Engineer: Which surface of the target, a bacterial MarR family transcriptional regulator, does this nanobody cover?

The target is: MTEPLSKRRLKLWIRLLRVTRLAEGDLREFLRVAHQSTLPRFDVMAALHRAGEALTMSELSHQLLVSNGNTTTVVDRLEKDGMVVRTPSVSDRRIVHVAFTAAGRRHFERQAADHEARVNELFARVSAADLDLLDGLLQRMTPASTTPPSTAPASTTPASTTRTTAHDIDG

The starting nanobody is: QVQLQESGGGLVQAGGSLRLSCAASGNILSSNRIGWYRQAPGKEREFVAAITFNGNTKYADSVKGRFTISRDNAKNTVYLQMNSLKPEDTAVYYCASIKLGYWGQGTQVTVSS

The predicted pose of the binder on its target:
Amino acid sequence: MTEPLSKRRLKLWIRLLRVTRLAEGDLREFLRVAHQSTLPRFDVMAALHRAGEALTMSELSHQLLVSNGNTTTVVDRLEKDGMVVRTPSVSDRRIVHVAFTAAGRRHFERQAADHEARVNELFARVSAADLDLLDGLLQRMTPASTTPPSTAPASTTPASTTRTTAHDIDG
Amino acid sequence: QVQLQESGGGLVQAGGSLRLSCAASGNILSSNRIGWYRQAPGKEREFVAAITFNGNTKYADSVKGRFTISRDNAKNTVYLQMNSLKPEDTAVYYCASIKLGYWGQGTQVTVSS
Repeated sequence: MTEPLSKRRLKLWIRLLRVTRLAEGDLREFLRVAHQSTLPRFDVMAALHRAGEALTMSELSHQLLVSNGNTTTVVDRLEKDGMVVRTPSVSDRRIVHVAFTAAGRRHFERQAADHEARVNELFARVSAADLDLLDGLLQRMTPASTTPPSTAPASTTPASTTRTTAHDIDG
Repeated sequence: QVQLQESGGGLVQAGGSLRLSCAASGNILSSNRIGWYRQAPGKEREFVAAITFNGNTKYADSVKGRFTISRDNAKNTVYLQMNSLKPEDTAVYYCASIKLGYWGQGTQVTVSS
């Protein structure tokens, strides 16, 4: 009845693992059977699509939580298959970006539509209200940034100055 | 060598409209984010708007609600529709892929009162 919170949190961790493994196993089999593909290939292409632009190898590895070695091998194969291309940056030729080809983007978009449909079936018992609650809870479980707090603000005057911020420049 | 080319600038009265075009060569449009930037005389270049290859947009606060960025895959072109123009919008407008370091040559927009 009043099980210790430590035990209940351990059970939560085990349940999260089981749900994740179920979903991952389903996706892996779907990619194998329907698309003759693998999870790492799908993940690289998904990262590019989610970003909406080219990514460096380092950016890809960071997003995928895999070693650069594995990412390099997957990108090499995707390039050989005509799905992506490596493009040097004009501003620094030592920086190489990975970007979709037009064919690779279309190919992934077909896979992504099928994948979304499959995930929708897998979680069909989870209502919209359940999703809102879970999203809030999962955000609380995600570690916050460890960036040190900014030093004291230098604000001293009521602002009559219009600020044009370049901070909205992405990239 | 020319990867991005602007057109559509000109002289317009305050309250008027212009549409700028940015033609992208190669695979730039289908694979990258393209943005519009502007530089008024004596001022630093500033961000105006951007669009990703999958259609996500961003705008500077000074142009929200007046400017619309869009893309046309068939023409390999990004557009900036500028409505309700003000004299402060007077500048040379550039399209760019900041990530890859590509910039167009710029097109002049002049808004008279």

Analyst: It covers a patch where the target's loop around Gly52 and Glu53 meets helical residues His49 and Arg105 and strand residues His97 and Phe100. Numbering is sequential along each chain, without an antibody scheme. All structures and outcomes here are computed, so they are plausible but unconfirmed by measurement. Each trial edits the best design so far, called the template.

Engineer: What does R33H do in CDR1?

Analyst: Computed binding goes down sharply. Binder Arg33 lies against target Glu53 and forms a salt bridge with it. Histidine is shorter and mostly neutral, which may matter, but the variant has no reliable pose to inspect.

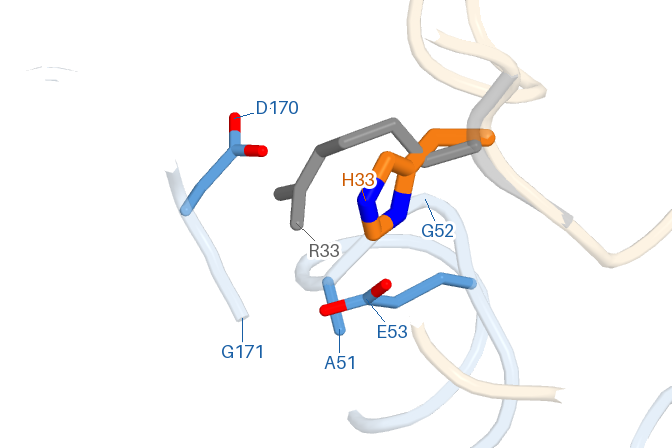
R33H is overlaid on the template's pose near target Glu53 and Asp170, with the old side chain gray, the new one orange and target residues blue. Throughout, dashed lines are the polar contacts of just the one model drawn; the text goes by what most predictions agree on, which may be fewer bonds.

Engineer: And F53G+L100F, in CDR2 and CDR3?

Analyst: The pair comes out far behind in the prediction, without a dependable placement. In the template, binder Phe53 nestles among target His49, Gly52, Glu53, Phe100 and Arg105, while binder Leu100 meets target His97. Removing that well-surrounded ring looks costly, but either edit could contribute.

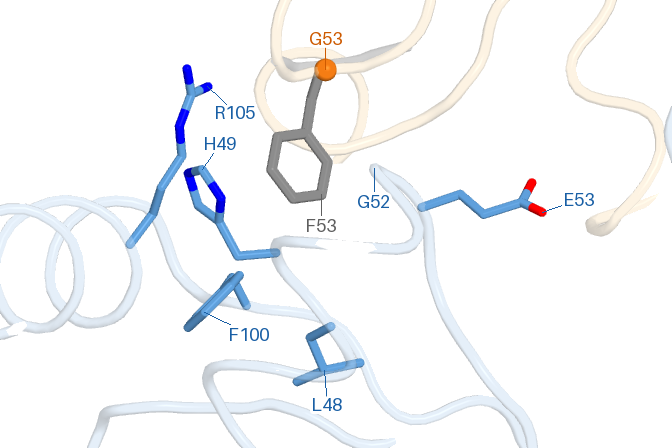
F53G is overlaid on the template's pose among target His49, Phe100 and Arg105.

Engineer: How does I98R fare in CDR3?

Analyst: It is predicted to strengthen binding and joins the template. Binder Ile98 only grazes target Asp170, whereas arginine rests against target Ile169. Framework Phe47 gains contact with target Asp170, though binder Asn27 loses a hydrogen bond. A longer, positive side chain may suit the target's acidic tail, although it forms no salt bridge.

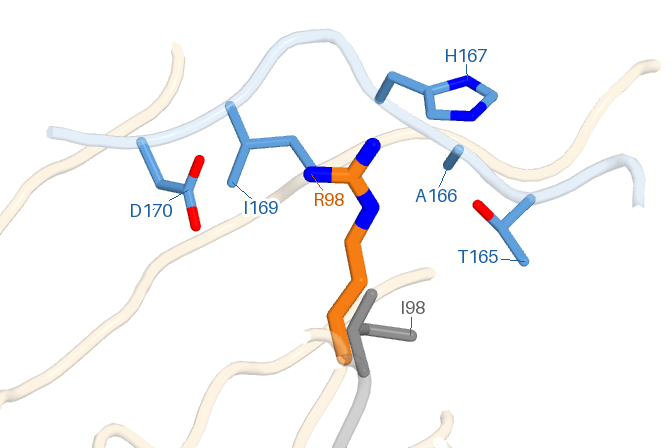
I98R is shown beside target His167, Ile169 and Asp170.

Engineer: What about R33P+R98Y?

Analyst: Computed binding goes far down, and no trustworthy pose emerges. In this template, binder Arg33 pairs with target Glu53 and Asp170, and binder Arg98 touches target Ile169. Both positive charges disappear, and proline constrains the backbone, but these effects cannot be separated.

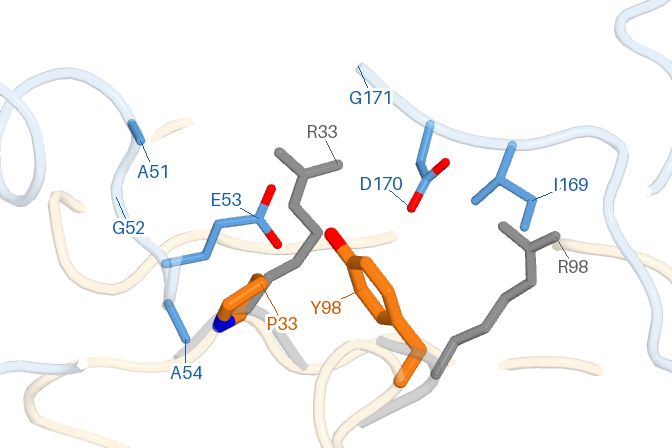
R33P+R98Y is overlaid on the template's pose near target Glu53, Ile169 and Asp170.

Engineer: What happens with N32L in CDR1?

Analyst: It comes out ahead in the prediction and is kept. Both the polar asparagine and the hydrophobic leucine merely brush the target around Gly52. Framework Phe47 and Lys58 gain contacts with target Gly171 and Ile169, respectively, while binder Arg33 loses its salt bridges to target Glu53 and Asp170. These contacts do not clearly explain the gain.

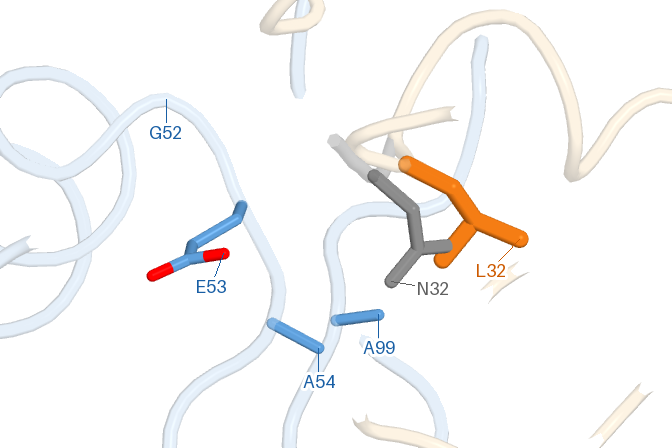
N32L is shown near target Gly52, Glu53, Ala54 and Ala99.

Engineer: And K99N in CDR3?

Analyst: This edit is predicted to weaken binding. Binder Lys99 forms salt bridges with target Glu53 and Glu59, plus hydrogen bonds with target Ala54 and His97. Asparagine hardly reaches the surface and the pose shifts, suggesting that lysine's length and charge matter.

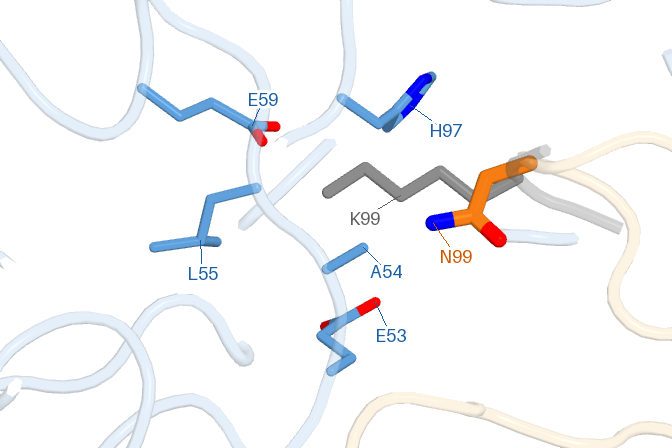
K99N is shown with target Glu53, Glu59 and His97.

Engineer: How about R33Y+T52V, spanning CDR1 and CDR2?

Analyst: It comes out far behind in the prediction. Binder Arg33 now touches target Glu53 and pairs with target Asp168, while binder Thr52 rests on target Gly52. Losing a positive charge near those acids may hurt, but with paired edits and no reliable pose, the cause stays open.

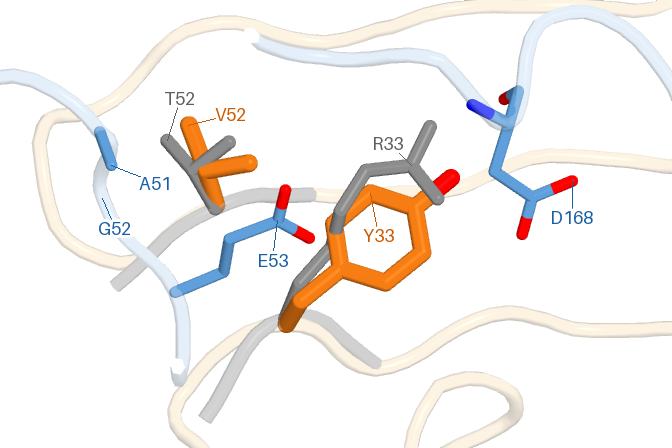
R33Y+T52V is overlaid on the template's pose near target Gly52, Glu53 and Asp168.

Engineer: What does G101D do in CDR3?

Analyst: Computed binding stays about level, so the template stands. Binder Gly101 skims target Val90, while aspartate leans on target Ser91. That may be offset elsewhere: binder Lys58 leaves target Ile169, and binder Lys99 loses its hydrogen bond to target Ala54.

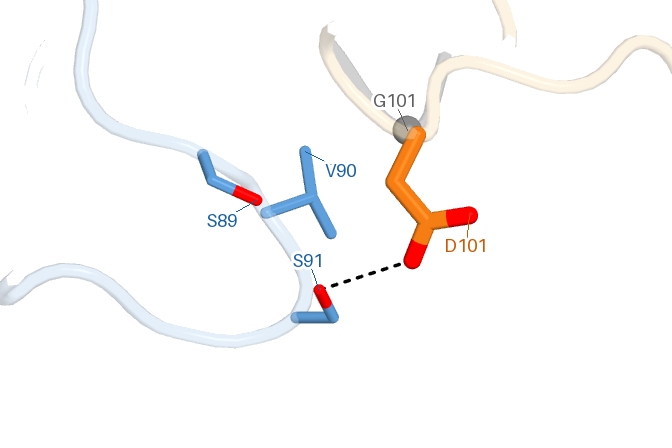
G101D is shown beside target Ser89, Val90 and Ser91.

Engineer: And S31R+F53M, in CDR1 and CDR2?

Analyst: Together they are predicted to weaken binding greatly, leaving the pose uncertain. The binder's small Ser31 hydrogen-bonds to the backbone of target Phe100, a residue that binder Phe53 also touches. Arginine might crowd that spot, and methionine lacks a flat ring, but neither edit is isolated.

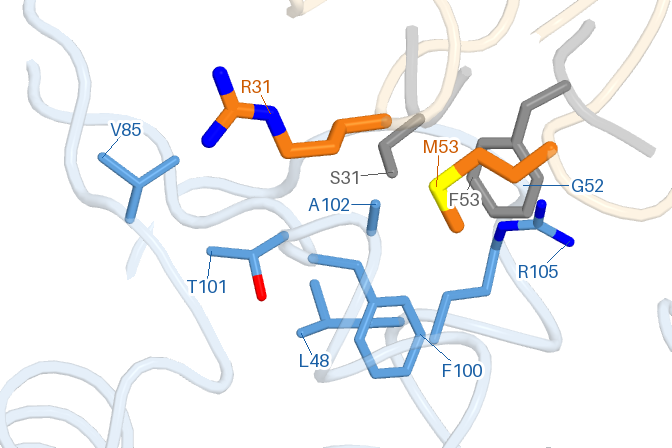
S31R+F53M is shown with target Gly52, Phe100 and Arg105.

Engineer: What comes of K99S?

Analyst: Computed binding goes down. Serine gives up the salt bridges to target Glu53 and Glu59 and makes only faint contact around target His97. As with asparagine, a short, neutral side chain seems a poor match for this acidic pair.

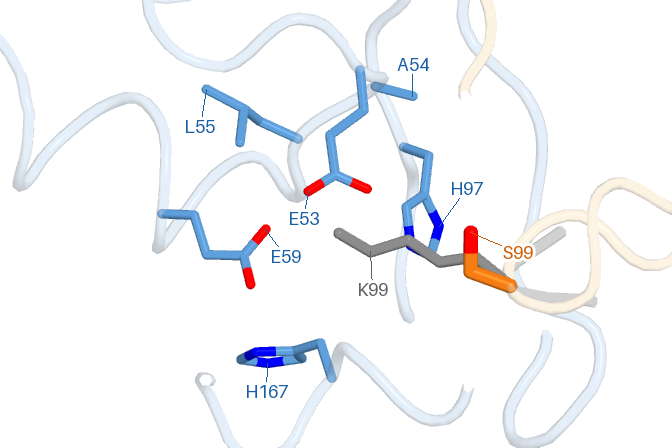
K99S is shown near target Glu53, Glu59 and His97.

Engineer: How does F53V fare?

Analyst: In the prediction, it comes out far behind. Valine keeps the backbone hydrogen bond with target Gly52 and still touches target Arg105, but loses the packing against target His49, Glu53 and Phe100. It is probably too small to span the site.

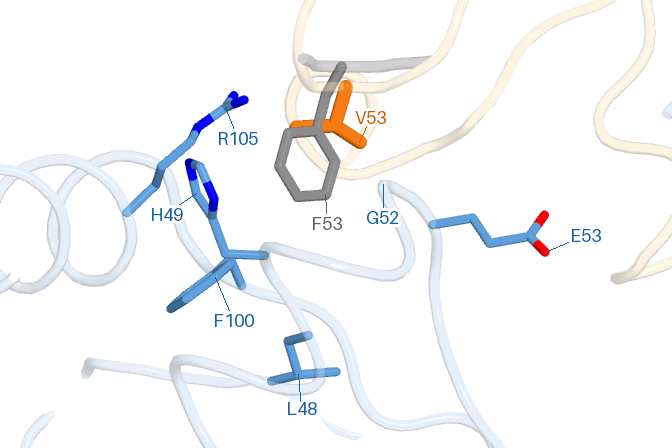
F53V is shown among target His49, Gly52, Phe100 and Arg105.

Engineer: What about F53L+Y102E, in CDR2 and CDR3?

Analyst: Computed binding goes down steeply, with no credible pose. The binder loses both the Phe53 ring and the Tyr102 ring, which lies on target Thr87 and Val90. Charged glutamate may suit that uncharged patch poorly, but this trial cannot apportion the loss.

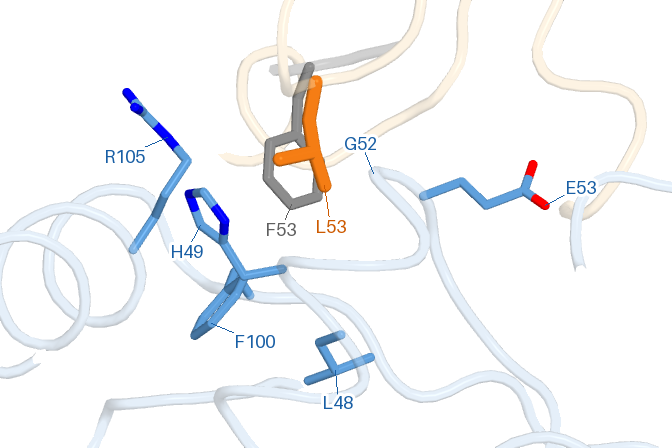
F53L is overlaid on the template's pose near target His49, Phe100 and Arg105.

Engineer: And F53Y?

Analyst: It is predicted to weaken binding. Tyrosine retains the ring's contacts and adds hydrogen bonds to the backbone of target Leu48 and His49, so local contacts do not explain the decline. Burying a hydroxyl may carry a cost, and framework Phe47 and Lys58 lose contacts with the target's tail.

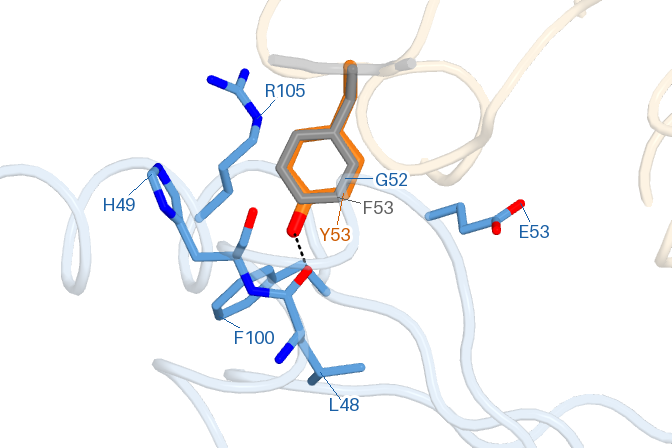
F53Y is shown with target Leu48, His49, Phe100 and Arg105.

Engineer: What does F53L do alone?

Analyst: Computed binding goes far down. Like valine, leucine holds target Gly52 and Arg105 but loses His49, Glu53 and Phe100, so hydrophobicity alone appears insufficient. This edit could account for the earlier paired loss, leaving the effect of Y102E unknown.

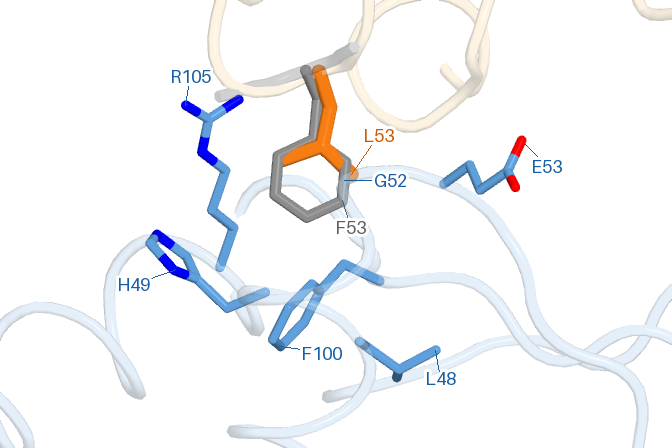
F53L is shown among target His49, Gly52, Phe100 and Arg105.

Engineer: And L29I+T52G, in CDR1 and CDR2?

Analyst: The pair comes out ahead in the prediction and is carried forward. Binder position 29 has no lasting target contact before or after. Glycine gives up most of threonine's contact with target Gly52, but binder Asn54 now touches that residue and hydrogen-bonds to the backbone of target Arg50. Binder Ile28 also gains contact with target Thr87. The loops may settle differently, though neither edit can take sole credit.

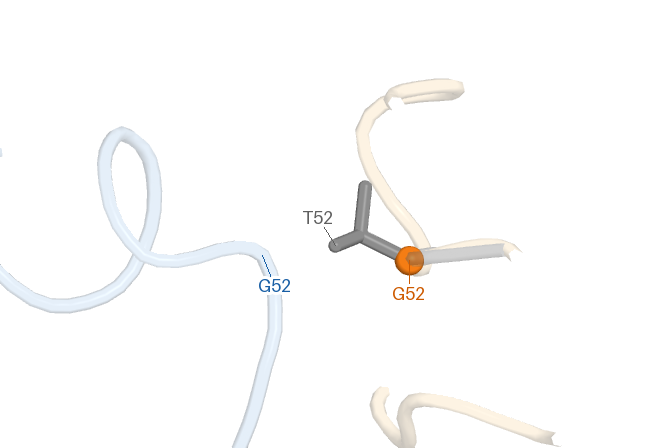
T52G is shown beside target Gly52, with the old binder overlaid on the new pose.

Engineer: Which design is best overall?

Analyst: The one carrying L29I+N32L+T52G+I98R. It comes out far ahead of the start in the prediction, with moderate confidence in its modelled interface.

Its sequence is: QVQLQESGGGLVQAGGSLRLSCAASGNIISSLRIGWYRQAPGKEREFVAAIGFNGNTKYADSVKGRFTISRDNAKNTVYLQMNSLKPEDTAVYYCASRKLGYWGQGTQVTVSS

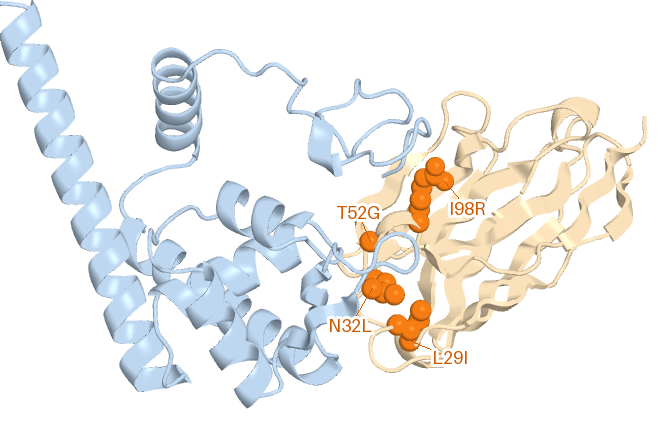
The final complex shows the target in pale blue and the binder in pale orange, with side chains that differ from the start as orange spheres.

Engineer: What does this target want from a binder?

Analyst: The predictions favor phenylalanine at binder position 53, spanning target His49, Phe100 and Arg105, and a long, positive side chain at binder position 99, reaching target Glu53 and Glu59. They also favor keeping binder Arg33 beside target Glu53, although that salt bridge seems dispensable. Binder Ser31 and Asn54 supply hydrogen bonds to the target's backbone, and binder Leu100 and Tyr102 add packing, though none is tested alone.

Around this core, the predictions prefer binder Arg98 and Leu32, and Ile29 with Gly52 as a pair. They disfavor histidine at binder position 33, short neutral residues at 99, and aliphatic side chains at 53, where even tyrosine falls behind phenylalanine.